# Fitting a nanobody to a helix and loop of a DUF234 protein

A tyrosine in one of the target's loops marks this site, with an aspartate and an arginine just before it and a helix bearing several glutamates nearby. The target is a DUF234 domain-containing protein from a Methanophagales archaeon, and the binder is a nanobody. Every structure and outcome here is computed, and none has been tested in the laboratory.

Target sequence: MPDDFRACRNHPKNNAFIGLAFEEIAAEFLRNNYRVGKWWHKDTEIDLVGVRKGEVAFFEVKWRDMGYGDAIKVLQRLEEKAEAVELKGKRSYGVIARKIEGKEKLRDYPVYDLSNLSERNHKISRD

Starting nanobody: QVKLEESGGGSVQTGGSLRLTCAASGRTFDRLTMGWFRQAPGKEREFVSGINWNGDLTGYADSVKGRFTISRDNAKNTVDLQMNSLKPEDTAIYYCAAGERSLLLDRLGKYDYWGQGTQVTVSS

The two are predicted to dock like this:
Amino acid sequence: MPDDFRACRNHPKNNAFIGLAFEEIAAEFLRNNYRVGKWWHKDTEIDLVGVRKGEVAFFEVKWRDMGYGDAIKVLQRLEEKAEAVELKGKRSYGVIARKIEGKEKLRDYPVYDLSNLSERNHKISRD
Amino acid sequence: QVKLEESGGGSVQTGGSLRLTCAASGRTFDRLTMGWFRQAPGKEREFVSGINWNGDLTGYADSVKGRFTISRDNAKNTVDLQMNSLKPEDTAIYYCAAGERSLLLDRLGKYDYWGQGTQVTVSS
Repeated sequence: MPDDFRACRNHPKNNAFIGLAFEEIAAEFLRNNYRVGKWWHKDTEIDLVGVRKGEVAFFEVKWRDMGYGDAIKVLQRLEEKAEAVELKGKRSYGVIARKIEGKEKLRDYPVYDLSNLSERNHKISRD
Repeated sequence: QVKLEESGGGSVQTGGSLRLTCAASGRTFDRLTMGWFRQAPGKEREFVSGINWNGDLTGYADSVKGRFTISRDNAKNTVDLQMNSLKPEDTAIYYCAAGERSLLLDRLGKYDYWGQGTQVTVSS
């Protein structure tokens, strides 16, 4: 199933190119634990979907700073979009962004920012 | 392994108020999304209000916005529904529900544990 998902690399604009590079970094970060792909259906898109035995993890990837309220709205929308996904498994919903303020209030969700993805500070696959 | 007991139901005239309380027993109340649903005779169970595990997100059906207020007390393992300005259309059995951490407060399928319900009757 996740092999049918793929990153969309062919929509670059100046700021969109930075976002696509960040999405690739986020995907490599997740590949330590999951088989990773992108999901879409009609006009709905989920940036990254990670699958492993018995589990499906959904992530939105945003090249911007966000606070707690913003992250909650992103997570709400992500869970709503994931209702259309037919993959089986225990589900989780997370956000990867440039910077997330108030991460302690989100400790029950997998939330990451550049400080988590840094090669100097974390075991993340390059690319 | 959560048990839910509703209380506070009863009969009231149009314009009156009632406060429903749901007491949860079992572990990890602070990890549960809580909701209130209702079912009138001949109708499907419908969402009334919900609140996430730490209380930072609340939701209401359009028909009750501005009249009903949901709150929770994680120290007492309770969730309350204050119902003001009651109308005959609010007459139903009200159910407390609990589910795993979900931000989709109005999705019936996200709730795994249900109380037995409490009758609310609003007379003209």

Numbering is sequential along each chain, without an antibody scheme. The tyrosine is target Y109, and the binder's W53 in CDR2 and L103 in CDR3 start out resting against it. Each round edits the current lead, the best design so far, and is judged against it.

## CDR3 and the acidic side of the site

Will N54→G in CDR2, with G99→A and R101→G in CDR3, let the binder engage the target more strongly? Yes, more strongly, the prediction says. Binder R101 gives up a salt bridge with target D108, and its replacement only grazes target E79. Positions 54 and 99 have little or no contact before or after. Elsewhere, binder W53 gains packing on target I72, while binder R31 comes close to the like charge of target R107. These contacts do not clearly explain the gain, and no single edit can claim it. All three carry forward.

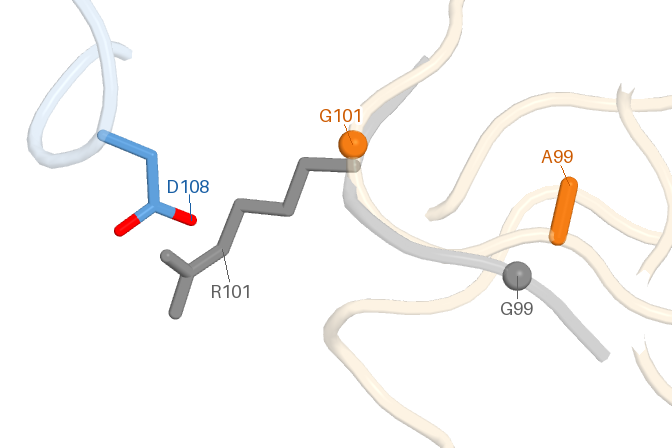
R101→G and G99→A are shown with target D108, with old side chains in gray, new ones in orange and target residues in blue. In every panel, a dashed line is a polar contact in that particular model; some don't hold up in repeat predictions, and the text doesn't count them.

Is the variant with T33→V in CDR1 and S102→G and L105→I in CDR3 predicted to be the better binder? No, it is predicted far worse, and no reliable binding arrangement emerges. In the current lead, binder T33 has no lasting contact and L105 only brushes target Q76, but S102 hydrogen-bonds to target E79. Glycine removes that hydroxyl and loosens the backbone, making it a plausible but unproven cause.

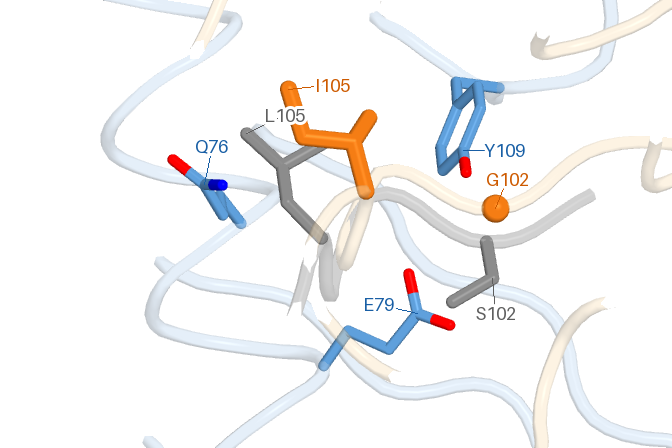
S102→G and L105→I are shown with target Q76, E79 and Y109.

For predicted binding, is S102→N alone an upgrade or a downgrade? A large downgrade, with no dependable placement on the target. Asparagine can also donate hydrogen bonds, but it is bulkier and holds its donor farther out. The binder's link to target E79 probably depends on serine's size and geometry as well as its polarity.

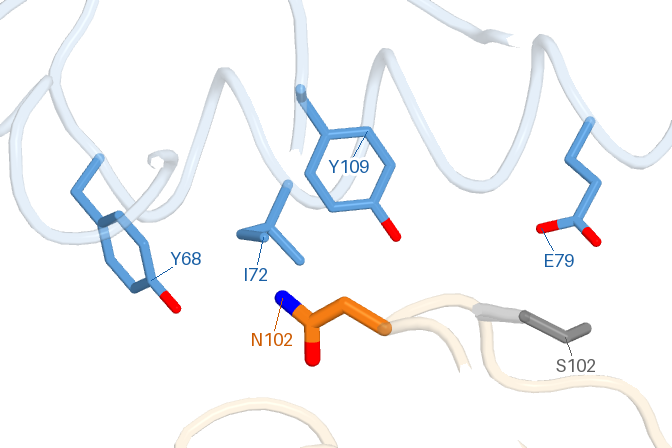
S102→N is overlaid on the earlier pose, with target Y68, I72, E79 and Y109.

## The helix face under CDR2 and CDR3

Are W53→M and L57→M in CDR2, with L103→H in CDR3, expected to strengthen binding? No, they are expected to weaken it greatly, and the complex cannot be modelled with confidence. Binder W53 lay against target I72 and Y109, and L57 against target I72 and Q76. Binder L103 nestled among target I72, L75, Q76 and Y109, its backbone hydrogen-bonding to target Q76 and E79. A polar histidine seems ill suited to that largely greasy recess, though either methionine may share the blame.

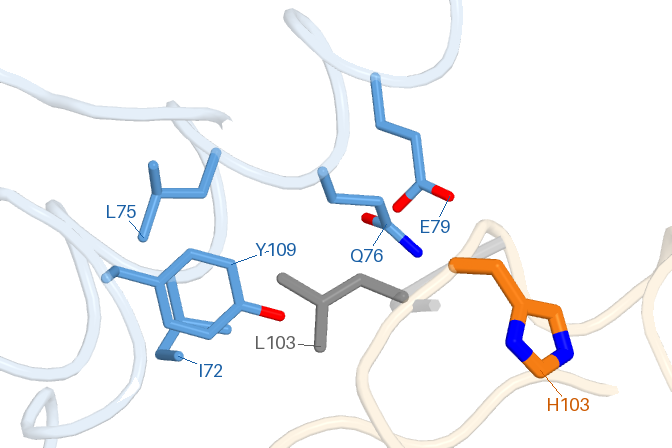
L103→H is overlaid on the earlier pose, with target I72, L75, Q76, E79 and Y109.

Do D56→G in CDR2 and G101→T and S102→I in CDR3 make a better predicted binder? No, a worse one. Binder position 56 touches the target only lightly either way. T101 gains a hydrogen bond to target E79, while I102 holds that glutamate through its backbone and packs on target Y93. Other contacts form too, including a salt bridge from binder K110 to target E83, but binder W53 loses its packing on target I72 and Y109. The new contacts may not repay what is displaced.

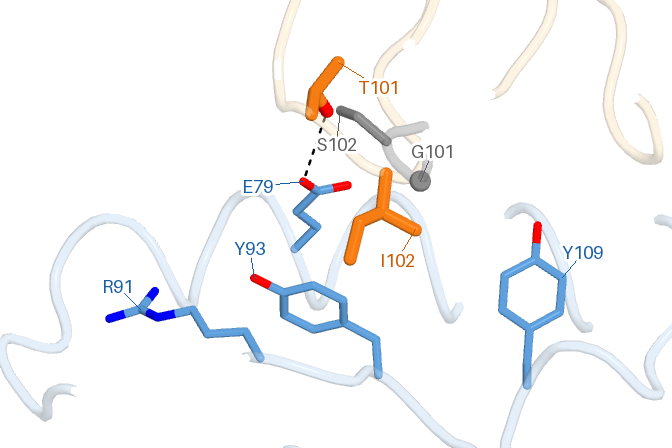
S102→I and G101→T are shown with target E79, R91, Y93 and Y109.

Is L57→Y a predicted upgrade or downgrade? A large downgrade. The binder's leucine packs on target I72 and Q76, whereas tyrosine keeps Q76, adds a hydrogen bond to it and loses I72. A compact hydrophobic contact with the helix appears to be worth more here than an added polar bond.

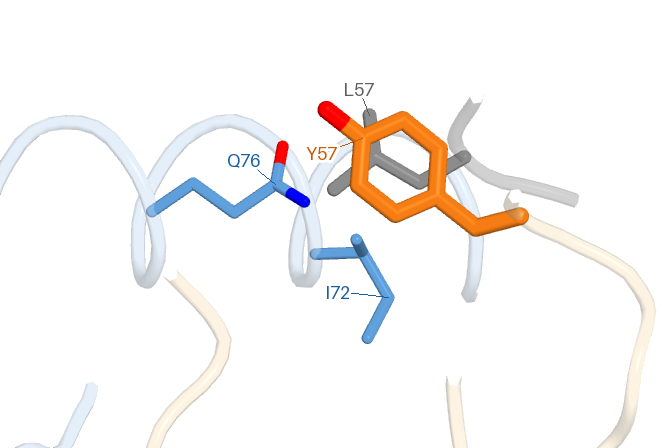
L57→Y is shown with target I72 and Q76.

Will D56→V let the binder hold the target more tightly? Yes, it is predicted to. The binder's aspartate only skims target Y68, G69 and I72. Valine settles against target Y68, G69 and K73, and neighboring binder L57 also reaches target K73, although binder W53 leaves target I72. A small nonpolar side chain probably suits this surface because it can pack without the cost of stripping water from a charge. V56 joins the current lead.

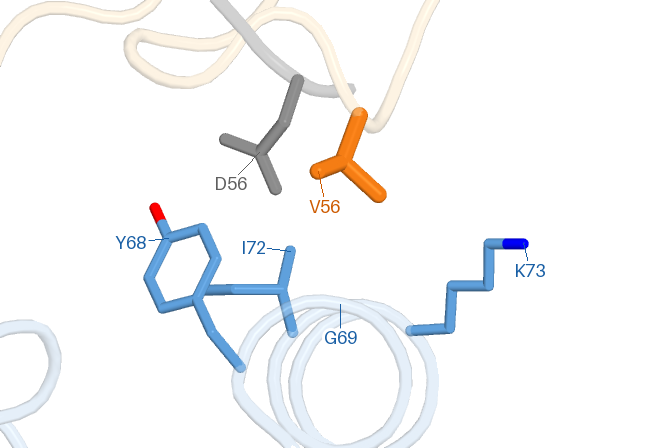
D56→V is shown with target Y68, G69, I72 and K73.

## The charged edges

Is the variant with R31→W in CDR1, N52→Q in CDR2 and L105→T in CDR3 predicted to bind better? No, far worse, with no convincing pose. Binder N52 and L105 had only glancing contacts. Binder R31 sat near the positive charge of target R107, but it also packed on target D108 and formed a salt bridge with it. Tryptophan removes the attraction along with the repulsion, which may be a poor trade, though its effect is not isolated.

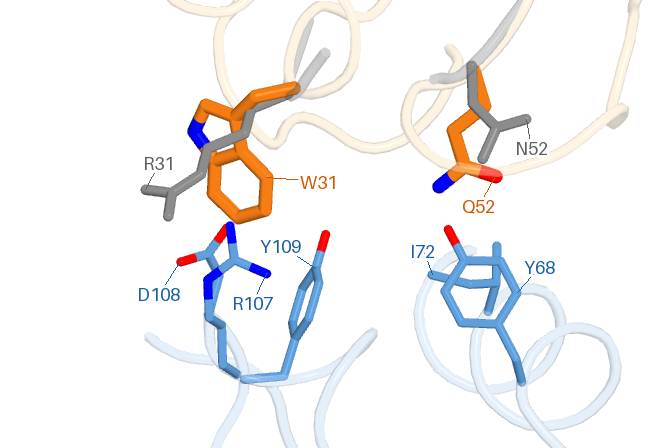
R31→W and N52→Q are overlaid on the earlier pose, with target Y68, I72, R107, D108 and Y109.

Do R31→N, L104→N and L105→F amount to an upgrade or a downgrade in predicted binding? A steep downgrade, again without a trustworthy complex. Binder position 31 loses the charge that paired with target D108, and position 105 gains bulk near target Q76. Binder L104 lay across target E79, E80 and E83. Glutamates have nonpolar stems that leucine can cover, so an acidic patch need not call for a polar partner. Any of the edits could contribute to the loss.

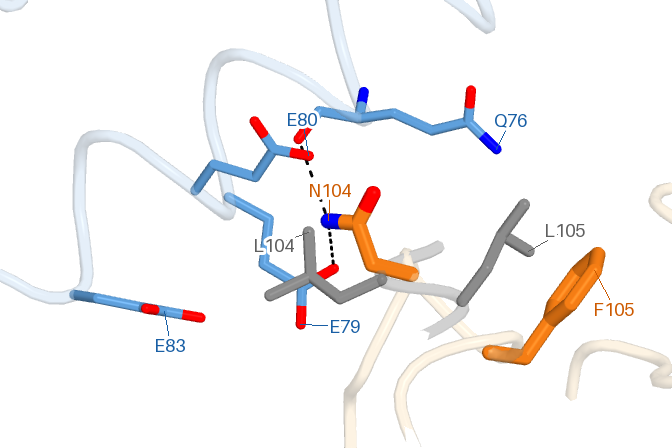
L104→N and L105→F are shown with target Q76, E79, E80 and E83.

Should V56→D, with R107→N and K110→R in the binder's CDR3, strengthen binding? No, predicted binding is much weaker. Binder R110 forms salt bridges with target E79 and E83, which lysine hardly reached. However, binder position 107 trades salt bridges with target E80 and E83 for a hydrogen bond to E83. At binder position 56, aspartate keeps target Y68 but loses G69 and K73. That reversal undoes an earlier gain and probably accounts for part of the drop.

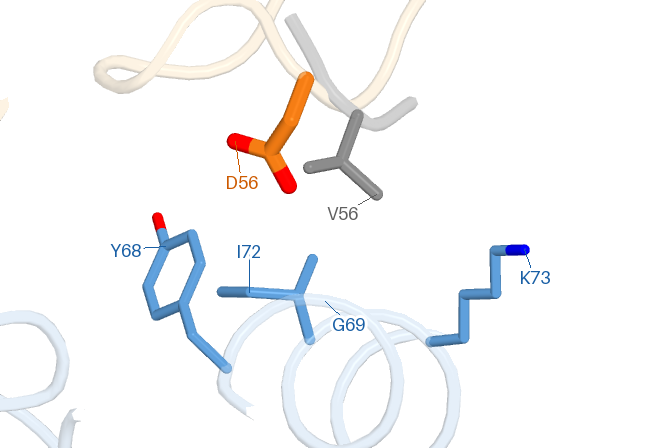
V56→D is shown with target Y68, G69, I72 and K73.

Is the binder's R107→Y variant predicted to be better? No, far worse, and its position on the target becomes uncertain. The arginine packed on target E83 and formed salt bridges with E80 and E83. Tyrosine offers bulk and a hydroxyl but no charge. Together with the asparagine variant, this suggests that the acidic end of the helix needs a positive partner.

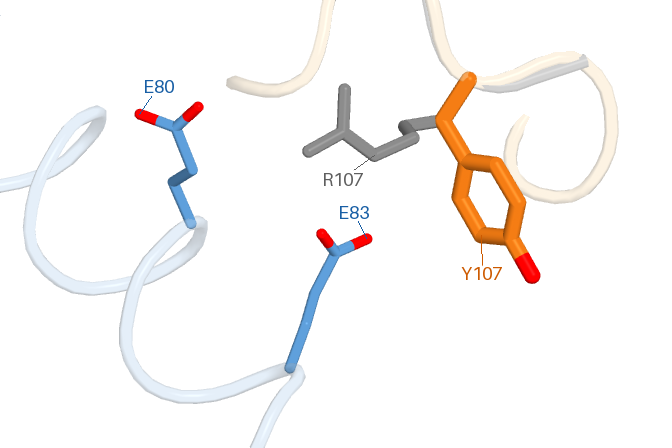
Binder R107→Y is overlaid on the earlier pose, with target E80 and E83.

## Around target Y68 and Y109

Is V56→H an upgrade or a downgrade for modelled binding? A large downgrade. Histidine packs on target Y68 and K105 and makes a backbone hydrogen bond with Y68, but leaves target G69 and K73. Binder L57 loses target K73 and Q76, and binder L104 slips off target E83, despite some new packing elsewhere. The larger ring seems to shift the binder's seat on the helix.

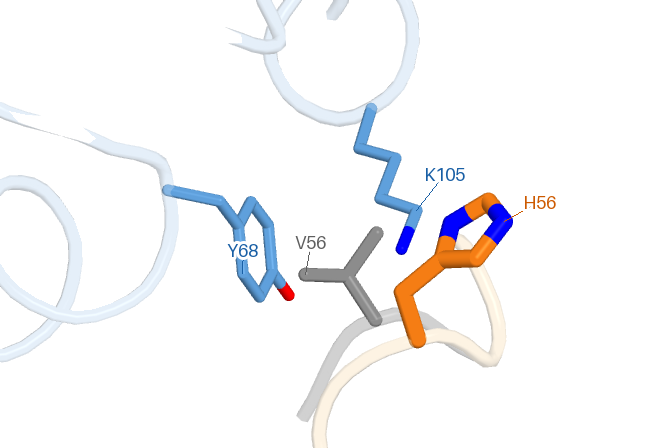
V56→H is shown with target Y68 and K105, with the old binder overlaid on the new pose.

Will T33→V, W53→Q and G101→R let the binder engage the target more strongly? Yes, according to the prediction. Binder W53, by now only brushing target Y68, gives way to a glutamine that hydrogen-bonds to target Y109. The restored binder R101 hydrogen-bonds to the backbone of target D108 and makes a backbone hydrogen bond with Y109, in place of its original salt bridge. Binder N52 and the G54 backbone gain hydrogen bonds to target Y68, while V33 stays out of contact and V56 and L57 release target K73.

The polar network around the tyrosines plausibly explains the gain, although no edit is isolated. Removing R101 and restoring it have each been part of an improvement, so its value may depend on its neighbors. All three edits carry forward.

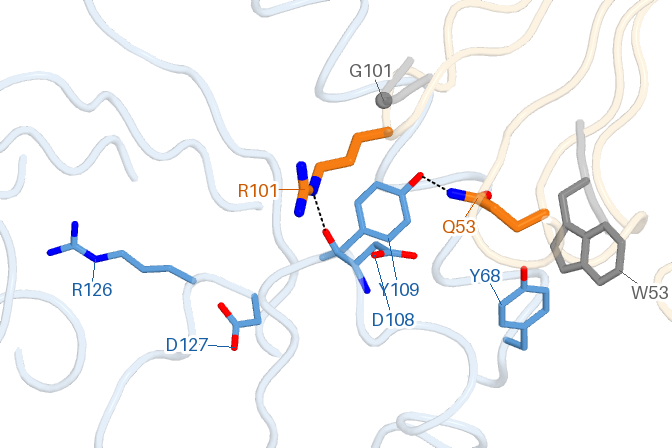
G101→R and W53→Q are shown with target Y68, D108, Y109, R126 and D127.

Do N52→R, Q53→F and L103→F give a better predicted binder? No, a far worse one. Binder positions 52 and 53 exchange hydrogen bonds to target Y68 and Y109 for packing on target I72 and Y109, respectively. Binder F103 reaches target Y93 but loses I72 and the backbone bond with Q76. The backbone bonds of binder G54 and R101 to the tyrosines also go. Added salt bridges with target E79 and E80 apparently cannot make up for the dismantled network.

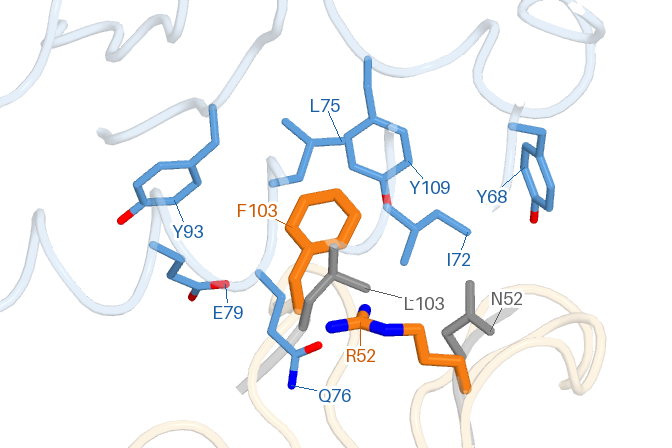
L103→F and N52→R are shown with target Y68, I72, L75, Q76, E79, Y93 and Y109.

Are V56→P, L103→T and K110→M a predicted upgrade or downgrade? A large downgrade, with no well-defined complex. Binder V56 was packing on target Y68 and I72, and proline constrains its backbone. Threonine is probably too short and polar to fill the binder L103 recess beside target L75 and Y109. Binder K110 had only slight contact with target E79, so the other edits are likelier causes.

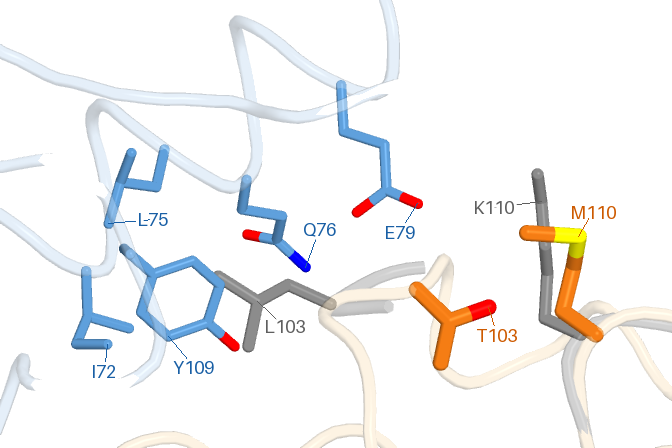
L103→T and K110→M are overlaid on the earlier pose, with target I72, L75, Q76, E79 and Y109.

Is L105→Y expected to tighten binding? No, the modelled binding is weaker. The binder's leucine has no stable target contact, while tyrosine packs on target Q76, E79 and E80 and hydrogen-bonds to E79 and the Q76 backbone. The binder also adopts a different pose, so these contacts belong to another arrangement and cannot simply be added to the old ones.

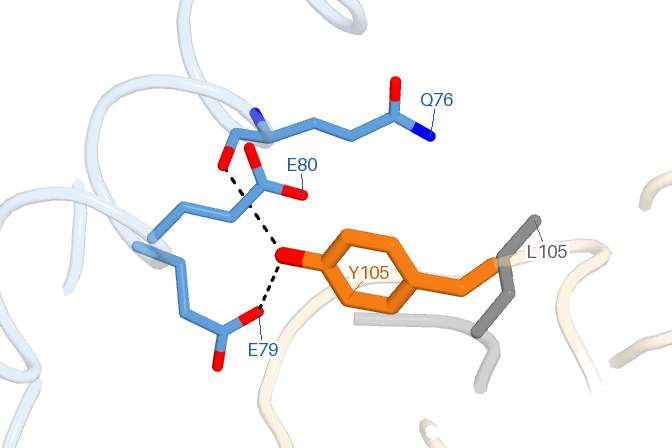
L105→Y is shown with target Q76, E79 and E80.

Is the variant with R31→K, G54→S and L103→F predicted to be the better binder? No, it is predicted far worse. Binder K31 keeps the salt bridge with target D108, S54 hydrogen-bonds to target Y68, and F103 retains leucine's contacts while adding target Y93. Yet binder N52 loses its bond to target Y68, V56 leaves target I72, and R101 loses its backbone bond with target Y109. The extra bulk at 54 or 103 may disturb the surrounding fit.

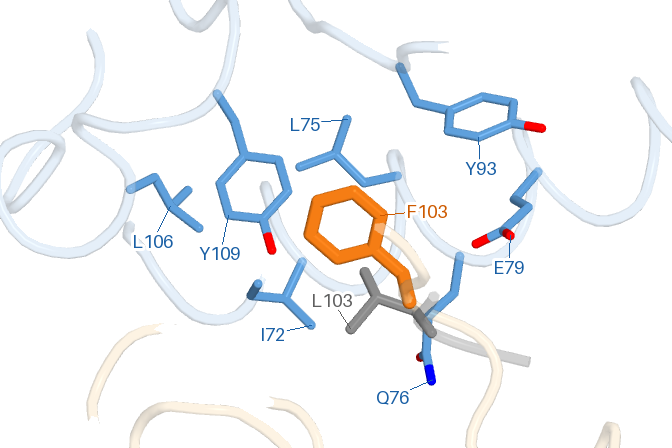
L103→F is shown with target I72, L75, Q76, E79, Y93, L106 and Y109.

## What the target wants

The best design comes from the round that introduced T33→V, W53→Q and G101→R. It also carries N54→G, D56→V and G99→A, with R101 back as it began. Its interface is modelled confidently, and it is predicted to bind far better than the starting nanobody.

Final nanobody: QVKLEESGGGSVQTGGSLRLTCAASGRTFDRLVMGWFRQAPGKEREFVSGINQGGVLTGYADSVKGRFTISRDNAKNTVDLQMNSLKPEDTAIYYCAAAERSLLLDRLGKYDYWGQGTQVTVSS

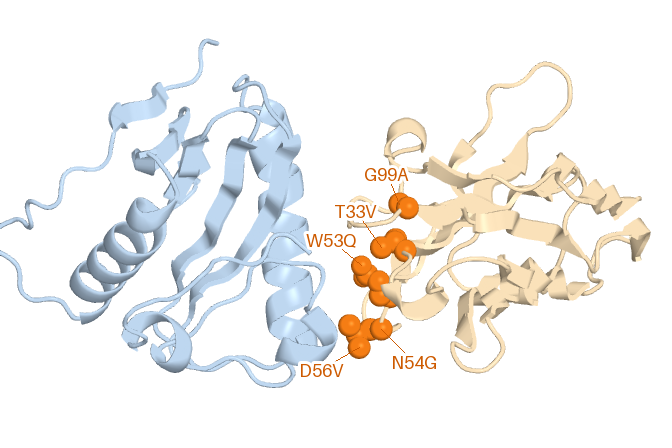
The final complex is shown with the target in pale blue, the binder in pale orange and side chains that differ from the start as orange spheres.

The predictions favor compact hydrophobic side chains along the helix: binder V56 on target Y68 and I72, L57 on target I72 and Q76, L103 in the recess by target L75 and Y109, and L104 across the glutamates. They also favor a small hydroxyl at binder 102 for target E79 and a positive side chain at binder 107 for target E83. Single edits support the choices at 56, 57, 102 and 107, while the case for 103 and 104 rests on contacts and combined edits.

Around the tyrosines, the favored design uses hydrogen bonds, from binder N52 and G54 to target Y68 and from binder Q53 and R101 to target Y109. At the loop, binder D30 pairs with target R107 and binder R31 with target D108.

The predictions argue against rings at binder 56, 57 and 105, against replacing S102 or removing the charge at 107 and, less directly, against resizing L103. A new contact is a poor guide when it comes with a loss of fit around it.